An antibody Fv against the exodeoxyribonuclease 7 small subunit

The starting design was an antibody Fv that sat against a mostly helical surface of the exodeoxyribonuclease 7 small subunit. All structures and binding effects here were computed, not measured.

Target sequence: MRAPKSFEDGMARLETILSQMQSEETTLSESVKLYAEAASLMEYCHAALEKASLQMEEIDAARSEKADPEAEE

Starting design: VH: EVQLVQSGAEVKKPGESLKISCKGSGYSFTLGLLGWVRQMPGKGLEWMGMIVLPPSETYYSEKFKVQVTISADKSISTAYLQWSSLKASDTAMYYCARTLYFLGEIDVYWGQGTLVTVSS VL: DIVMTQTPLSLSVTPGQPASISCRSSQSLVDSFGINELHWYLQKPGQSPQLLIYEASNRASGVPDRFSGSGSGTDFTLKISRVEAEDVGVYYCMQDLYLPGTFGQGTKVEIK

The predicted pose of the binder on its target:
Amino acid sequence: MRAPKSFEDGMARLETILSQMQSEETTLSESVKLYAEAASLMEYCHAALEKASLQMEEIDAARSEKADPEAEE
Amino acid sequence: EVQLVQSGAEVKKPGESLKISCKGSGYSFTLGLLGWVRQMPGKGLEWMGMIVLPPSETYYSEKFKVQVTISADKSISTAYLQWSSLKASDTAMYYCARTLYFLGEIDVYWGQGTLVTVSS
Amino acid sequence: DIVMTQTPLSLSVTPGQPASISCRSSQSLVDSFGINELHWYLQKPGQSPQLLIYEASNRASGVPDRFSGSGSGTDFTLKISRVEAEDVGVYYCMQDLYLPGTFGQGTKVEIK
């Protein structure tokens, strides 16, 4: 659906923010705002990855139910 | 729904200590900027300071730097504004405000205000 | 500290007519990335402030399109194309490029 595009947007924005934080011209106020947005984006991206991980676990569980449950390691 | 709920009105005497609170709900408390704004009776808004979440660093207006302490307790989603010794000139309405930045957009959520009255 | 000067300090408007509020800063509010760190807030009677415009010209979520912001550097303007009864209150410009953040004195808008 749209989640891959949203994740890509989050990562692209995060890369931009990290580059901007390395600038010698950045004031304290600017750095604080950049840091605050980076933190928000990292939490968003982490949640998206966690959601994908849970979906992978569901797929594995469905495969195990189709196969003999005792054959599972 | 994001909400900021502040502690109730306070009536205090000069020299007493006070800690007022701002509790967040409906959203992760651990992200963004949380600021405190003073409004003296009949006057405009004054920026007092803020706490950046994370890493819980604080920044103050020089006017308020010695007078107040800003802090947060992430475990109960609550930020605080604290005086060690109140003065009559501290009588005002105090607002907390949470600023969130996301993909270049800004959202700001305000508490309902806490009226602090300091009189002999 | 950055001084923010609003004009007028009080404005009485006939419903349906436009209103304009000026804000001037003592220093340029353009940050290292070309963004004007100037914001507009409205405080309706008896209420907490609410964000109207961020970074000079962007409307905050839920703000009607009759509100618009413009300007750059040191001179900024908030316009209300058609004032409605719900628009009464005190309007503040605010900068947060430099610490401490600072507000203008406020402009009280009333219905005539």

Binder residues are marked HC (heavy chain) or LC (light chain), and unmarked residues belong to the target. Numbering is sequential along each chain rather than by an antibody scheme.

The HC loops covered a largely nonpolar stretch including Val32, Tyr35, Ala36 and Leu41, while the CDR-H3 backbone hydrogen-bonded to Glu37. The LC met a more polar patch, where LC Ser32 hydrogen-bonded to Glu30, and LC Glu37 and LC Asp96 formed salt bridges with Lys33. Each mutant was made from, and compared with, the best design so far, called the current lead.

HC Pro54Val/Tyr101Phe replaced a proline touching Tyr35 and Ala39 and a tyrosine lying on Lys33, Ala36 and Glu37. The mutant was predicted to bind more tightly and became the current lead. Phenylalanine kept the tyrosine's contacts, suggesting that the hydroxyl was dispensable. Valine only grazed Tyr35, so the contacts did not explain the gain.

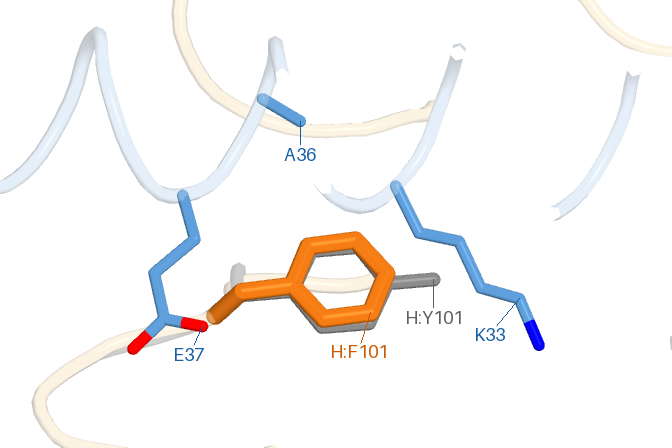
HC Tyr101Phe is shown with the old side chain gray, the new one orange, and target Lys33, Ala36 and Glu37 blue. The close-ups each come from a single predicted structure, whose polar contacts are dashed; the text counts only contacts that most of the models share.

HC Leu31Tyr/Phe101Lys with LC Leu97Ser changed that ring, an HC leucine on Ala39 and Ser40, and an LC leucine on Glu30. The result was a large predicted loss. Lysine touched only Glu37, and the CDR-H3 backbone bonds to that residue disappeared, so the ring may have helped seat the loop.

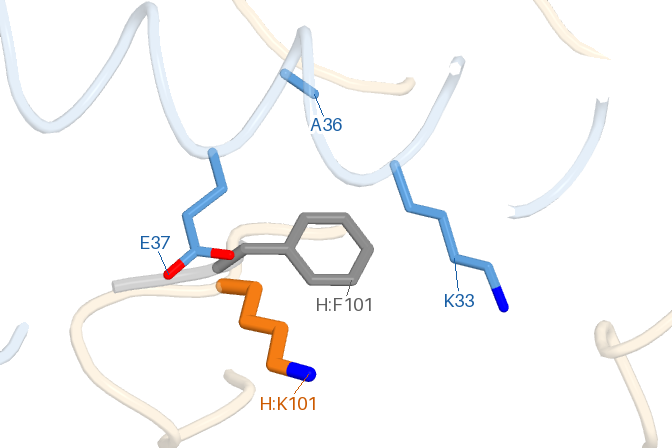
HC Phe101Lys is shown beside target Lys33, Ala36 and Glu37.

HC Phe101Asp/Leu103Trp with LC Phe33Lys altered the same ring, a leucine against Asp9, Arg13 and Leu41, and a CDR-L1 ring against Gln20, Ser23, Thr26 and Leu34. This was expected to be a far weaker binder. It could not be placed reliably, though repulsion between the aspartate and Glu37 was one possible cause.

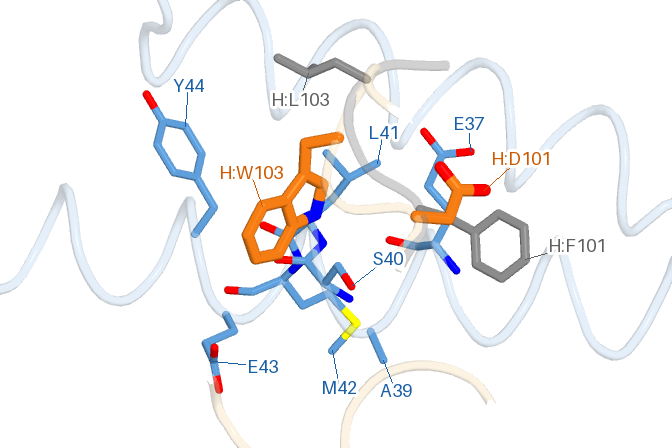
HC Phe101Asp/Leu103Trp is overlaid on the earlier pose near target Glu37, Ser40, Leu41 and Tyr44.

HC Leu103Asp/Gly104Glu with LC Leu97Arg changed the residues whose backbone held Glu37, plus the leucine on Glu30. The combination was predicted to be strongly deleterious. No dependable complex emerged, perhaps because the new carboxylates repelled Glu37 or the loop needed glycine's flexibility.

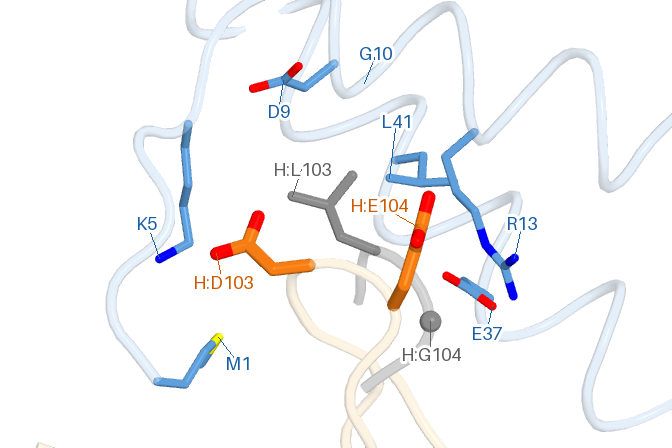
HC Leu103Asp/Gly104Glu is overlaid on the earlier pose near target Asp9, Arg13, Glu37 and Leu41.

HC Phe101Arg/Glu105Met with LC Phe33Tyr replaced the ring over Ala36, a glutamate touching Met1, and the ring by Gln20. Binding was predicted to be far weaker, and the geometry was uncertain. As with lysine and aspartate, a charged side chain may have been a poor substitute for the flat ring at HC position 101.

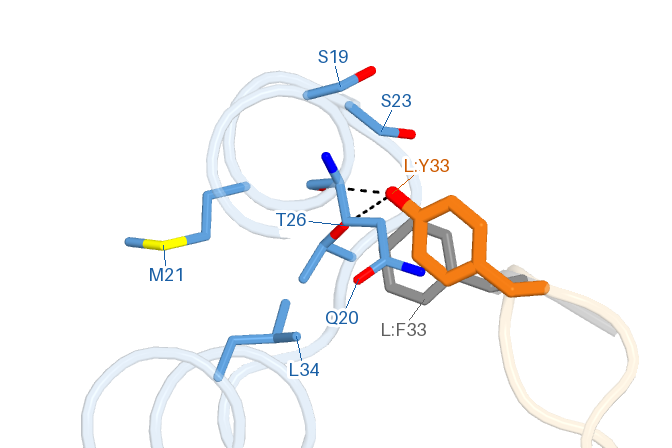
LC Phe33Tyr is shown with target Gln20, Ser23, Thr26 and Leu34.

LC Ser32His/Leu97Tyr exchanged a serine hydrogen-bonded to Glu30 and the Glu25 backbone, along with the leucine on Glu30. A large predicted loss followed, with no trustworthy placement. The serine's polar niche may have been too small for histidine, but the tyrosine could also have been responsible.

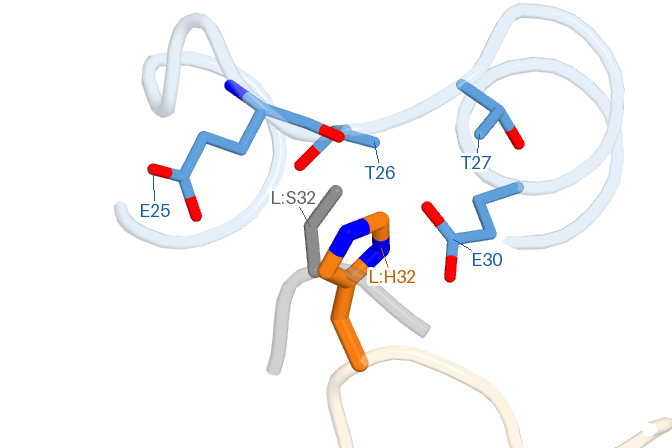
LC Ser32His is shown with target Glu25, Thr26, Thr27 and Glu30.

LC Asp31Asn/Phe33Arg removed a negative charge close to Glu30 and the ring on Gln20 and Leu34. The pair was predicted to be neutral and was not kept. Asparagine hydrogen-bonded to Glu30 and arginine formed a salt bridge with it, but the arginine also approached Arg13, possibly offsetting the benefit.

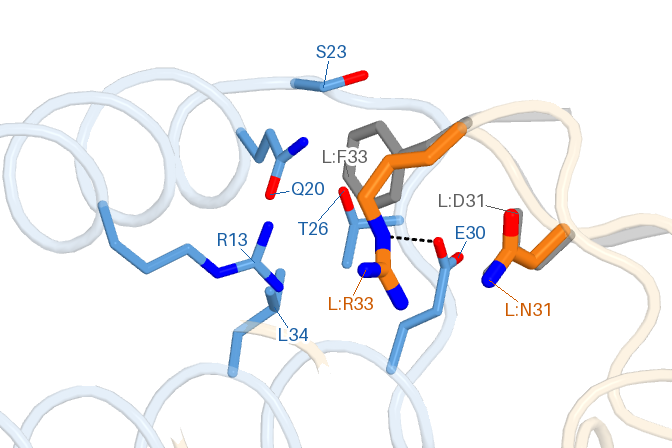
LC Asp31Asn/Phe33Arg is shown with target Arg13, Gln20, Glu30 and Leu34.

HC Ser28Tyr with LC Phe33Leu changed a serine hydrogen-bonded to Glu43 and the same CDR-L1 ring. The mutant was predicted to bind more weakly. Tyrosine found no lasting partner and leucine reached only Gln20, so either the missing bond or the reduced packing could account for it.

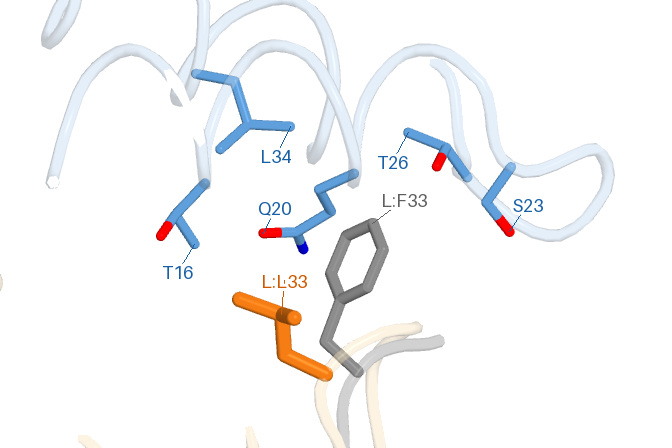
LC Phe33Leu is shown with target Gln20, Ser23, Thr26 and Leu34.

HC Leu103Phe with LC Phe33Arg replaced the leucine on Asp9, Arg13 and Leu41 and, again, the ring by Gln20. Predicted binding was about unchanged, and the current lead stayed. Phenylalanine kept the leucine's contacts and added Lys5, Gly10 and Tyr44, while arginine lay against Gln20, near the like charge of Arg13. The effects may have cancelled, or both may have been small.

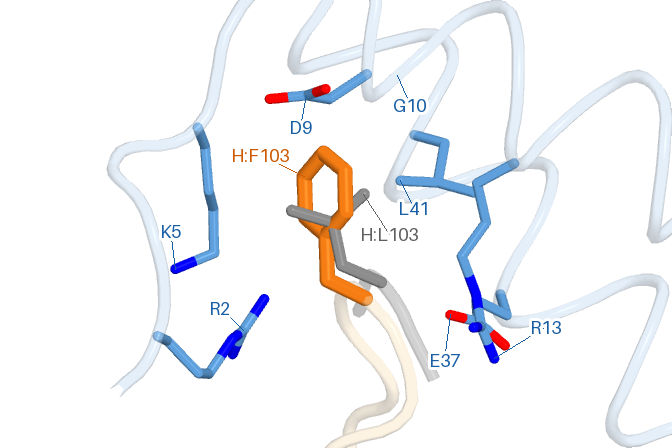
HC Leu103Phe is shown with target Lys5, Asp9, Gly10, Arg13 and Leu41.

HC Pro55Leu/Phe101Tyr with LC Leu97His changed a proline on Tyr35, the ring over Ala36 and the leucine on Glu30. The set was predicted to be beneficial and became the current lead. HC Leu55 reached Val32 as well as Tyr35, and LC His97 lay against Thr27 with a backbone hydrogen bond. The restored tyrosine matched phenylalanine's contacts, making the other substitutions likelier contributors, though neither was tested alone.

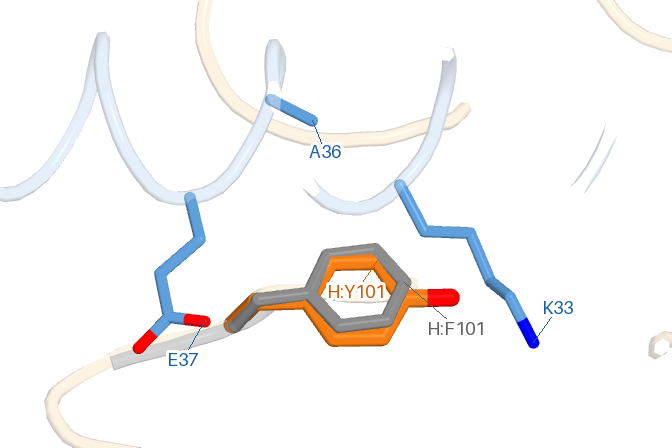
HC Phe101Tyr is shown beside target Lys33, Ala36 and Glu37.

HC Tyr59Ile with LC Tyr54Asp/Asp96Gln altered a tyrosine on Val32, a framework tyrosine without persistent target contact, and an aspartate paired with Lys33. This was expected to be a much weaker binder. Its position was unresolved, but glutamine could not form the salt bridge, which plausibly contributed.

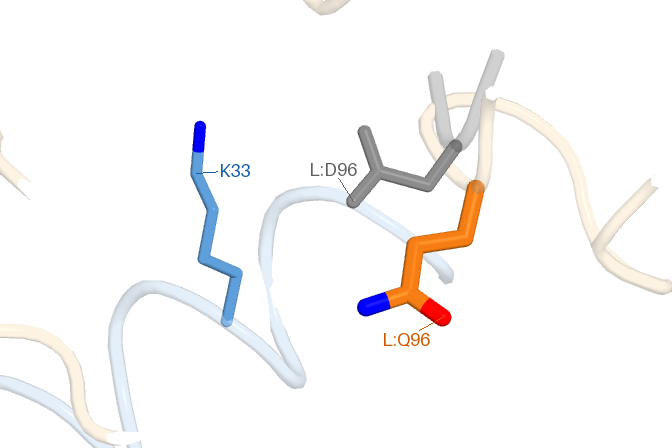
LC Asp96Gln is shown beside target Lys33.

LC Asp31Asn/His97Asp replaced the aspartate near Glu30 and the histidine on Thr27. There was no clear predicted gain or loss, so neither was retained. Asparagine still touched Glu30, but the new aspartate lost Thr27 and approached Glu30, apparently trading one repulsion for another.

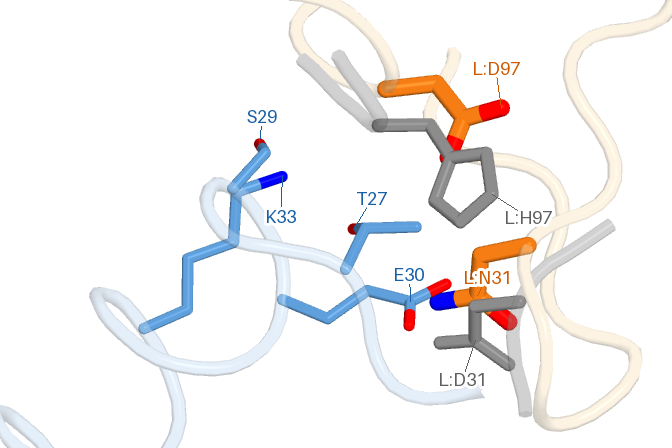
LC Asp31Asn/His97Asp is shown with target Thr27, Ser29, Glu30 and Lys33.

HC Leu31Phe/Leu33Gln/Glu105Asp changed a leucine on Ala39, Ser40 and Glu43, another skimming Val32, Lys33 and Ala36, and a glutamate then paired with Arg2. The mutant was predicted to bind far more weakly. Without a reliable model, crowding near Ala39 and a polar amide beside nonpolar surface remained only possible explanations.

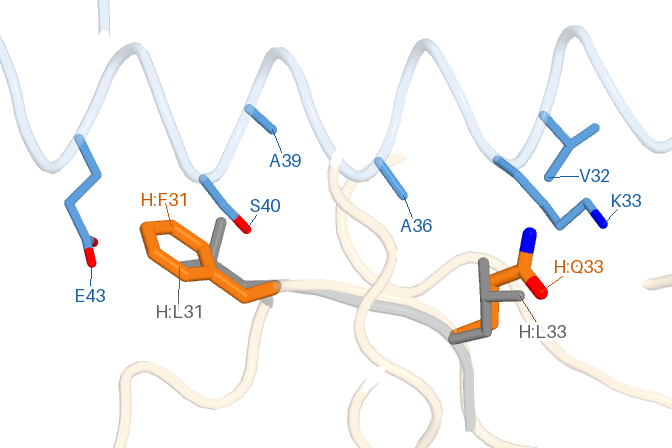
HC Leu31Phe/Leu33Gln is overlaid on the earlier pose near target Val32, Ala36, Ala39 and Glu43.

HC Leu31Phe with LC Phe33Arg replaced the leucine on Ala39 and the ring then touching Thr16, Gln20 and Leu34. The predicted loss was large. Arginine again neared Arg13, and although phenylalanine kept the leucine's partners, hydrogen bonds from HC Ser28 to Glu43 and HC Tyr101 to Ser40 vanished. Since the arginine had appeared in neutral mutants, bulk at HC position 31 was the likelier cause.

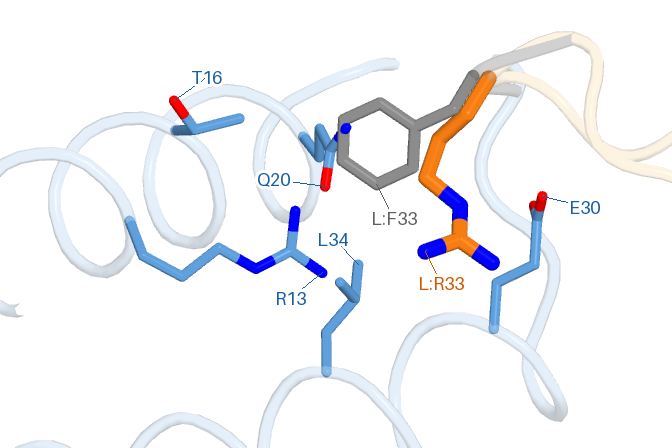
LC Phe33Arg is shown with target Arg13, Thr16, Gln20 and Leu34.

HC Val52Leu with LC Tyr98Glu changed a valine on Val32 and a tyrosine on Thr27. Expected to be a stronger binder, this mutant became the current lead. HC Leu52 and nearby HC Leu33 both settled against Val32 and Ala36, whereas the glutamate merely brushed Ser29. Fuller coverage of the nonpolar patch was a likely reason, although the substitutions were not separated.

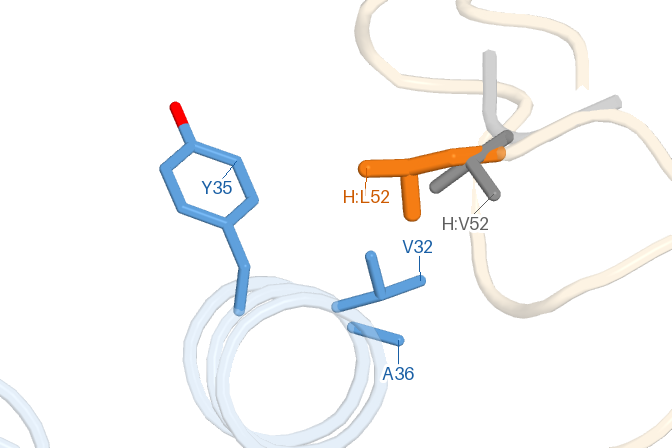
HC Val52Leu is shown with target Val32, Tyr35 and Ala36.

HC Met50His/Tyr101Asp replaced a methionine at the edge of Val32 and the ring on Lys33, Ala36 and Glu37. The pair was predicted to be highly deleterious and gave no credible arrangement. Once more, aspartate probably sacrificed ring packing while putting negative charge beside Glu37.

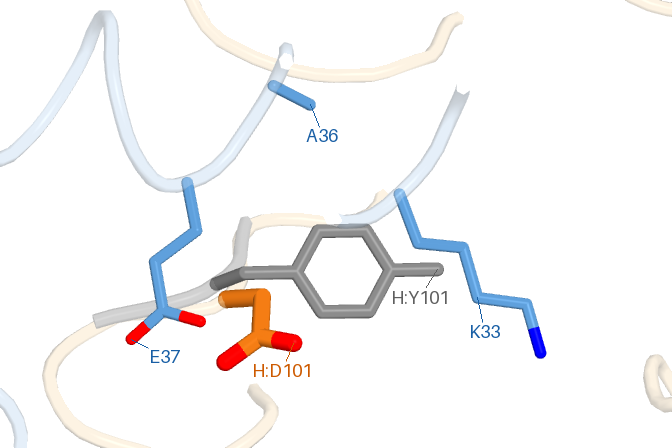
HC Tyr101Asp is overlaid on the earlier pose near target Lys33, Ala36 and Glu37.

HC Leu52Tyr/Leu103Asn altered the leucine on Val32 and Ala36 and the one on Asp9, Arg13 and Leu41. Much weaker binding was predicted, and the contacts could not be assigned. Tyrosine may have been too large for its site, or asparagine too polar against Leu41.

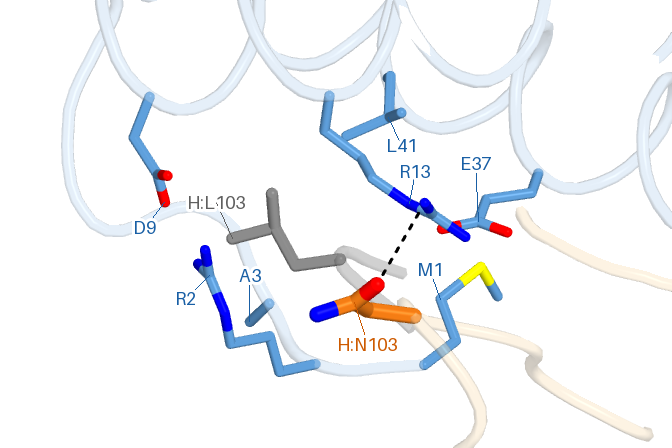
HC Leu103Asn is shown with target Asp9, Arg13, Glu37 and Leu41.

LC Asp31Asn/Phe33Arg/His97Asp changed the aspartate and ring beside Glu30 and a histidine whose backbone then bonded to Ser29. The set was predicted to be neutral and was not carried forward. Arginine paired with Glu30 but sat near Arg13, and the new aspartate made only glancing contact, so gains and costs may have balanced.

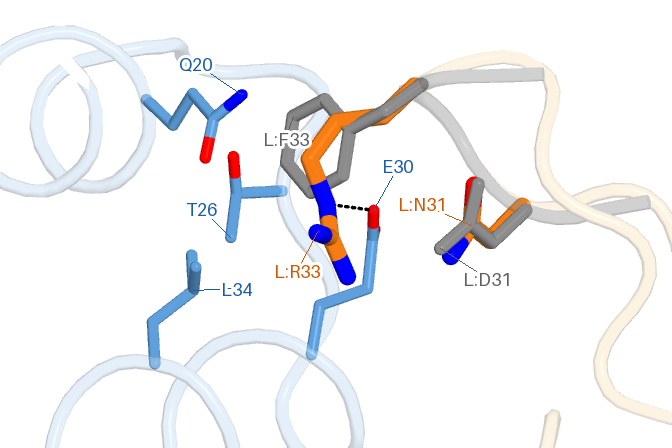
LC Asp31Asn/Phe33Arg is shown with target Gln20, Thr26, Glu30 and Leu34.

The best design overall carried HC Val52Leu/Pro54Val/Pro55Leu and LC Leu97His/Tyr98Glu. It was predicted to bind far more tightly than the start, with moderate confidence in the modelled interface.

Final design: VH: EVQLVQSGAEVKKPGESLKISCKGSGYSFTLGLLGWVRQMPGKGLEWMGMILLVLSETYYSEKFKVQVTISADKSISTAYLQWSSLKASDTAMYYCARTLYFLGEIDVYWGQGTLVTVSS VL: DIVMTQTPLSLSVTPGQPASISCRSSQSLVDSFGINELHWYLQKPGQSPQLLIYEASNRASGVPDRFSGSGSGTDFTLKISRVEAEDVGVYYCMQDHELPGTFGQGTKVEIK

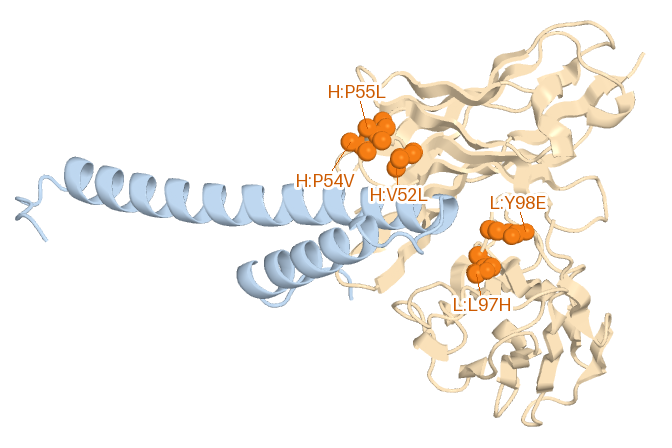
The final complex is shown with the target pale blue, the binder pale orange, and side chains differing from the start as orange spheres.

Because substitutions always came in groups, preferences at single positions were inferred. The predictions favored tyrosine or phenylalanine at HC 101, leucine or phenylalanine at HC 103, and retention of HC Gly104, with the loop backbone holding Glu37. HC Phe102 covered Ser40, Leu41 and Tyr44 but was never varied. Along the face from Val32 to Ala39, they favored aliphatic side chains at HC 31, 33, 52, 54 and 55. At the polar edges, they favored keeping HC Ser28 by Glu43, LC Ser32 by Glu30 and LC Asp96 by Lys33, while LC 33 accepted phenylalanine or, in some combinations, arginine. They disfavored charge at HC 101, small polar or acidic residues at HC 103 and aromatic bulk at HC 31, and rearranging charges around Glu30 brought no net predicted gain.